# Fitting a helical minibinder to Immunity protein 26

This site on Immunity protein 26 from Pseudomonadota poses a mixed chemical problem. Arginines and glutamates lie among hydrophobic side chains and exposed loop backbone, and a 63-residue minibinder has to accommodate them all. Structures and effects on binding are inferred here by computation, not observed in experiments.

Target sequence: MNGARVTKNGSSRRQAPRAGDVFAIPLRARGYGFGRLLYLDGRWRLAEFFACFRKTPEFSNDILEAHRAMPVHNIVTLPIESGDWPVVARNTDVSSIDLESLKFYRGLKGARSSVELNGTSEAITEQAAANMASSMPQFPEYISDVLFEKLDELGITNAD

Starting binder: MTEQEQYILDVIDAYVEELNDHIKAFEAILEEDPDDEDTAEQAQEIKDLASDLETFKERAAAA

Each step edits the parent, the best design so far, and is judged against it. Edits always refer to binder residues.

## Helix 1 along the target's loops

Y7W enlarges a tyrosine that lies against target R45 and L78 and hydrogen-bonds to the backbone of I75 and T77. The edit is computed to be strongly unfavorable. No reliable pose emerges; tryptophan probably cannot reproduce the tyrosine's fit and hydroxyl position.

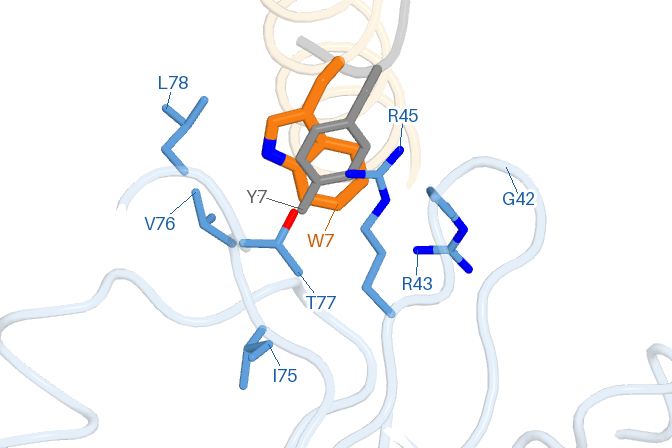
Y7W near target R45, I75 and T77, with the old side chain gray, the new one orange and target residues blue. Only one of the repeated predictions is pictured each time, with dashes for its possible hydrogen bonds; the text counts only contacts that most of the models share.

E17F replaces a glutamate that forms a salt bridge with target R43. The modelled interaction gets weaker, and the binder's placement becomes uncertain. This parent may depend on the charge pair.

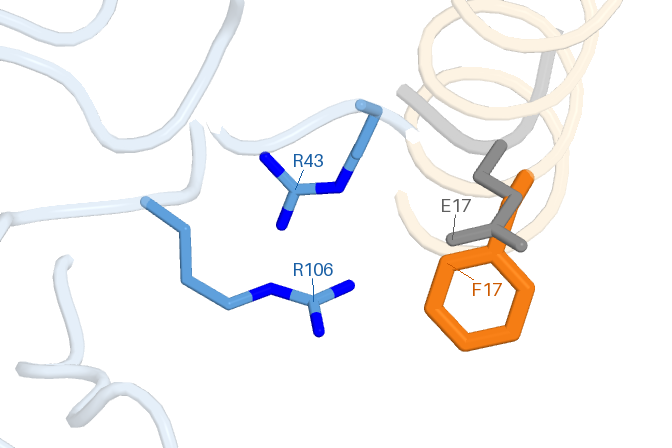
E17F with target R43 and R106.

D21L removes another salt bridge, to target R106. This is computed to be favorable, and the edit is kept. Leucine packs against R106 and G107, while binder E18 gains a hydrogen bond to the G107 backbone and H22 and F26 add packing on that loop. A nonpolar side chain may let the helix settle closer.

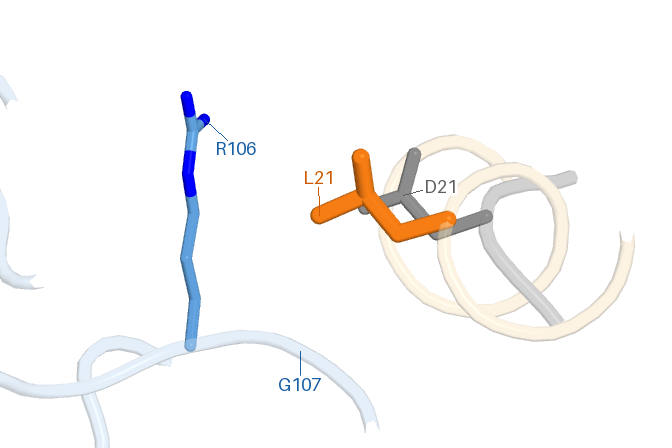
D21L with target R106 and G107.

H22Q alters a histidine resting on target G107 and L108. The modelled interaction is essentially unchanged, so the parent stays. Glutamine touches only L108, suggesting that histidine's contact with G107 adds little.

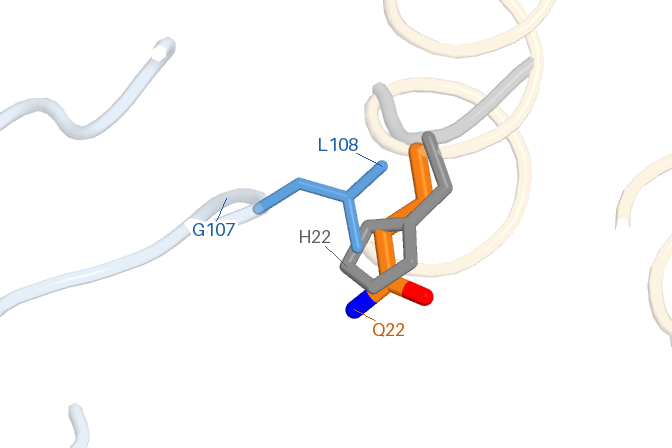
H22Q with target G107 and L108.

Y7F+E18D strips the hydroxyl from the backbone-binding tyrosine and shortens a glutamate that touches target R106 and M136 and bonds to G107. The pair is computed to be very unfavorable, with no dependable pose. Either edit could break backbone hydrogen bonds.

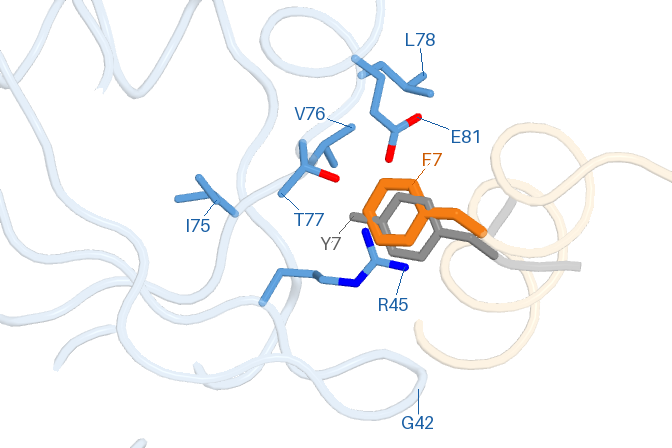
Y7F with target R45, I75, T77 and L78.

D10Y+E18S enlarges an aspartate lying against target R43 and again shortens the glutamate that reaches G107. The modelled interaction gets much weaker and the pose is unresolved. Crowding at position 10 and lost reach at 18 are both plausible causes.

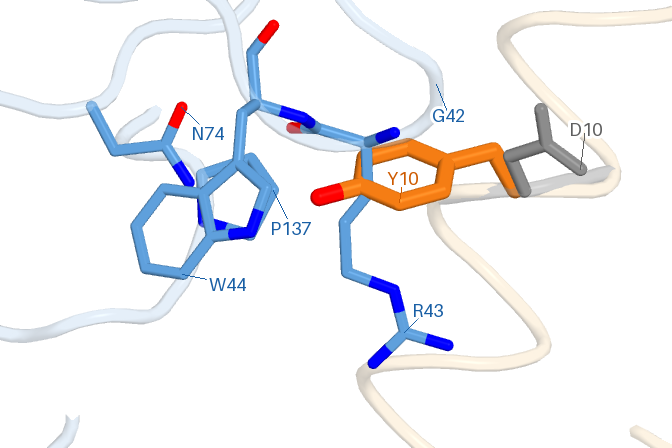
D10Y, overlaid on the parent's pose, near target G42 and R43.

Y7T puts a short, hydroxyl-bearing side chain in place of the tyrosine bonded to target I75 and T77. It is computed to be strongly unfavorable. Threonine hydrogen-bonds to target R45 and E81 instead. Despite some added contacts nearby, binder Q4 loses its bond to E81 and Y15 its bond to the P137 backbone. A hydroxyl apparently needs tyrosine's reach to serve here.

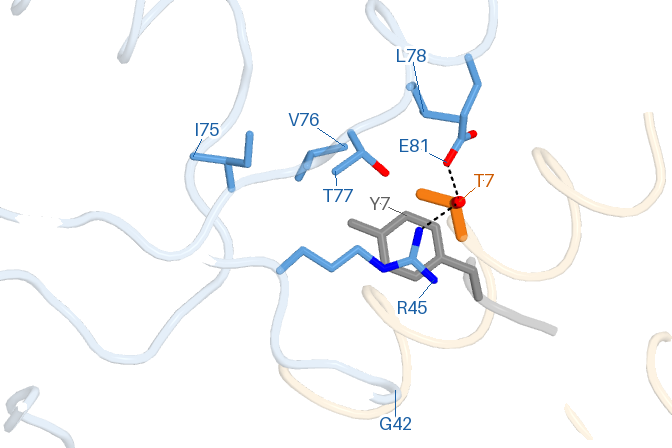
Y7T with target R45, I75, T77 and E81.

L21H changes the leucine packed on target R106 and G107. The modelled interaction gets weaker. Histidine retains only R106, and binder A25 loses contact with target L108, so a polar ring seems to suit this loop less well.

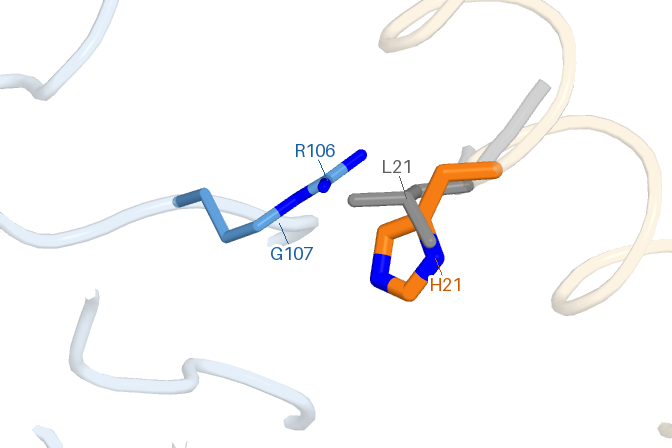
L21H with target R106 and G107.

E17Y exchanges the glutamate paired with target R43 for tyrosine. The edit is computed to be very unfavorable and yields no trustworthy pose. As with phenylalanine, a ring seems unable to replace the salt bridge in this parent.

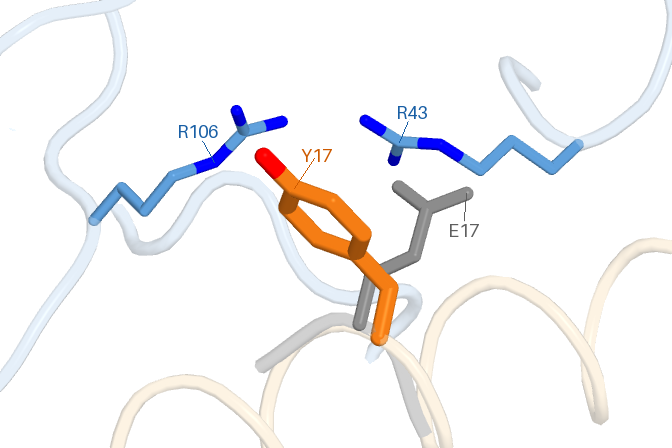
E17Y with target R43 and R106.

H22W enlarges the histidine on target G107 and L108. The modelled interaction gets stronger, and W22 joins L21 in the parent. Tryptophan touches the same two residues, and binder D10 gains contact with target G42. The broader ring probably covers more of the loop, where glycine leaves room.

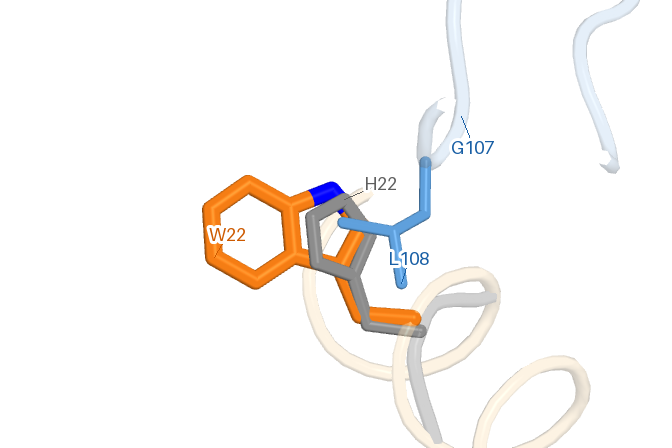
H22W with target G107 and L108.

Y7L+E17K removes the tyrosine's ability to bond to target I75 and T77 and reverses the charge facing R43. Together they are computed to be strongly unfavorable, leaving no credible pose. Lost hydrogen bonds and charge repulsion could each contribute.

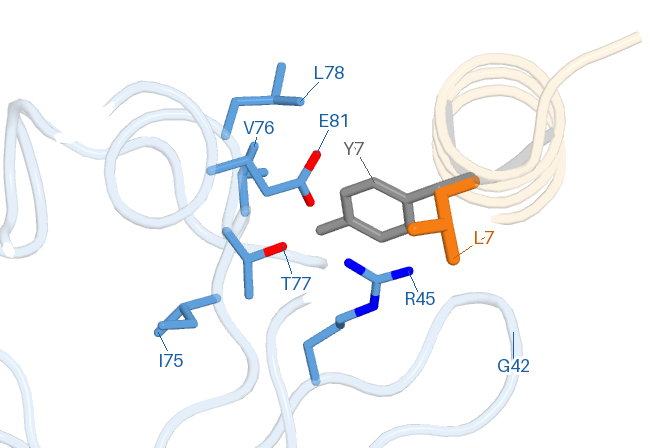
Y7L, overlaid on the parent's pose, near target R45, I75 and T77.

## Both helices and the charged rim

I8R+K57L changes one residue in each helix, neither in steady contact with the parent's target. The modelled interaction gets much stronger, and both edits are carried forward. R8 forms a salt bridge with target E81, while L57 makes no lasting contact. The pose shifts: binder E3 pairs with target R18 and V11 meets R43, while Q4 and Y7 leave L78 and Y15 leaves F139. The new charge pairs may explain the gain, but L57 could also help by stabilizing the binder's fold.

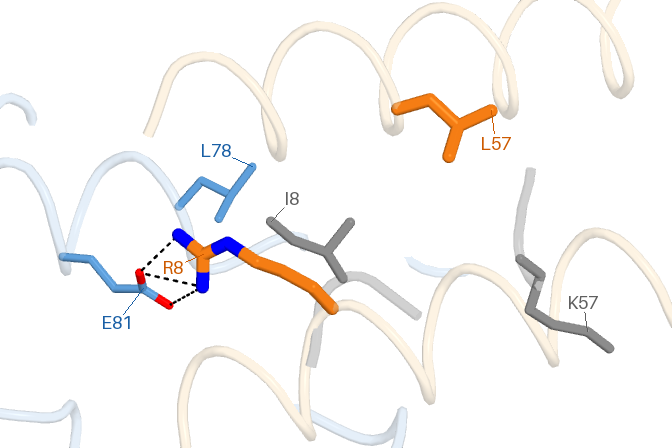
I8R+K57L with target L78 and E81.

E17F+I29L alters two residues that now only graze the target, E17 at R106 and I29 at L108 and K109. The computed effect is neutral, and the parent stays. F17 remains peripheral, L29 meets target G110, and binder E18 loses its R106 packing and G107 bond. Phenylalanine may be tolerated now because E17 no longer has an R43 salt bridge to lose.

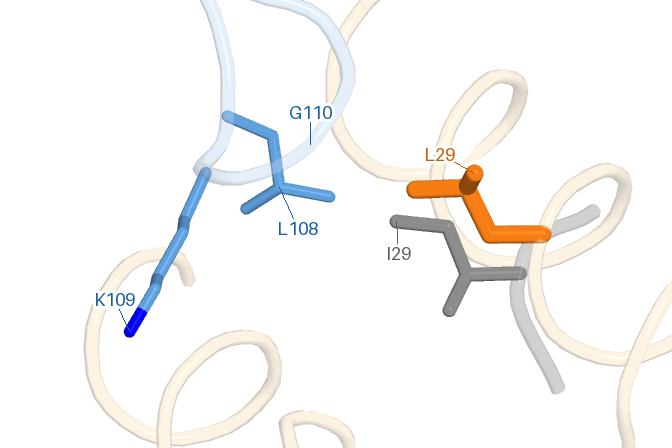
I29L with target L108, K109 and G110.

## Helix 2 and its neighbors

E45N replaces a glutamate that bonds to the target's K109 backbone and pairs with R112. The modelled interaction holds level, and the edit is not kept. Asparagine merely brushes target L108, so those polar links appear dispensable, perhaps because water competes for them.

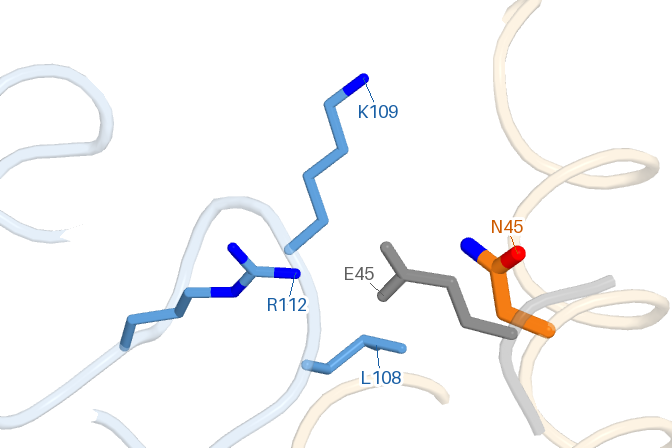
E45N with target L108, K109 and R112.

D52A+R59N trims an aspartate resting on target F139 and an arginine paired with E141. The combination is computed to be unfavorable. A52 still meets F139, but N59 hardly reaches L78 and F139. Losing the salt bridge with little in return may matter, though neither edit is tested alone.

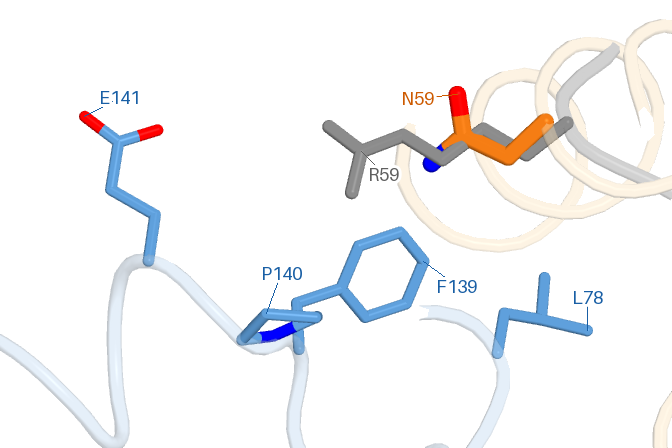
R59N with target L78, F139 and E141.

Back on helix 1, D10S shrinks the aspartate against target G42 and R43. The modelled interaction stays about the same, as serine keeps both contacts. The charge seems unnecessary, and the parent is retained.

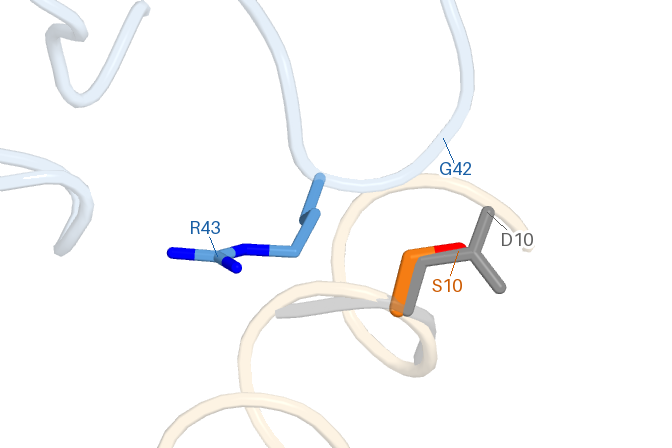
D10S with target G42 and R43.

E45D+R59M shortens the glutamate linked to target K109 and R112 and replaces the arginine paired with E141. This is computed to be neutral, and neither edit is adopted. D45 barely reaches the loop, while M59 packs on target L78, F139 and P140, and binder E17 regains its R43 salt bridge. Methionine's nonpolar contacts may offset the lost charge pairs.

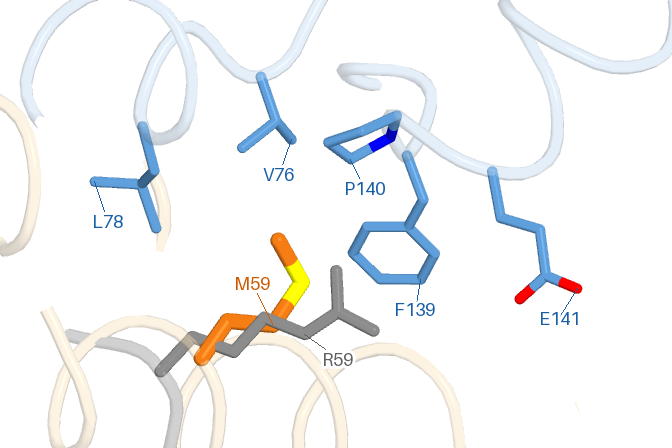
R59M with target L78, F139, P140 and E141.

Q42D changes a glutamine that packs on target L108 and bonds to the K109 backbone. The modelled interaction scarcely moves, so the parent stands. Aspartate keeps the packing without the bond, which suggests that this bond contributes little.

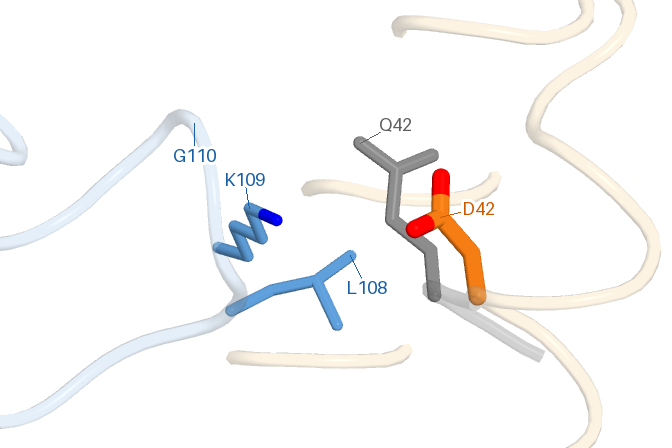
Q42D with target L108, K109 and G110.

L21I+I46M alters a leucine that now just skims target R106 and an isoleucine packed on L108. The modelled interaction gets much weaker. I21 packs on R106, but M46 has no steady contact, and binder E3 and D38 lose target R18 and K109, although Y15 and E17 gain contacts. Lost L108 packing or isoleucine's poorer fit in a helix could be responsible; the edits cannot be separated.

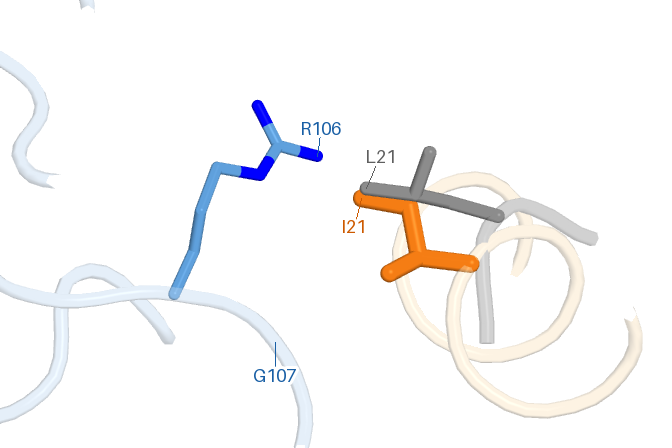
L21I with target R106 and G107.

## What the target wants

The best design carries I8R+D21L+H22W+K57L. It has a confidently modelled interface and is predicted to bind much better than the starting design.

Final binder: MTEQEQYRLDVIDAYVEELNLWIKAFEAILEEDPDDEDTAEQAQEIKDLASDLETFLERAAAA

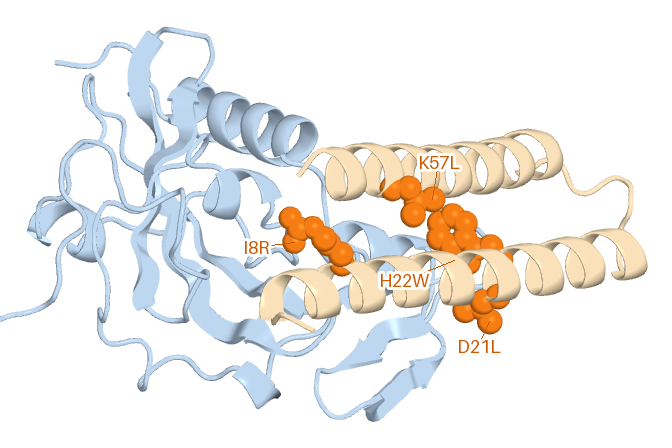
The final complex, with the target pale blue, the binder pale orange and side chains that differ from the start as orange spheres.

The predictions favor tyrosine at binder position 7, reaching the backbone of target I75 and T77; every design that replaces it fares far worse. At the target's R106–L108 stretch they favor leucine at 21 over aspartate or histidine, and tryptophan's broad ring at 22. They also favor R8, facing target E81, together with L57.

Binder Y15 bonds to the target's P137 backbone, F26 and I46 cover L108, and F56 lies on V76, L78 and F139, though none is tested alone. E18 and I46 are best retained, since they are replaced only in pairs computed to be very unfavorable.

Polar positions 10, 42 and 45 tolerate the small polar replacements tried singly, and 59 appears to accept a long side chain, charged or nonpolar. The predictions argue against aromatic rings at 17 while it pairs with target R43, and against assuming that every salt bridge is worth keeping.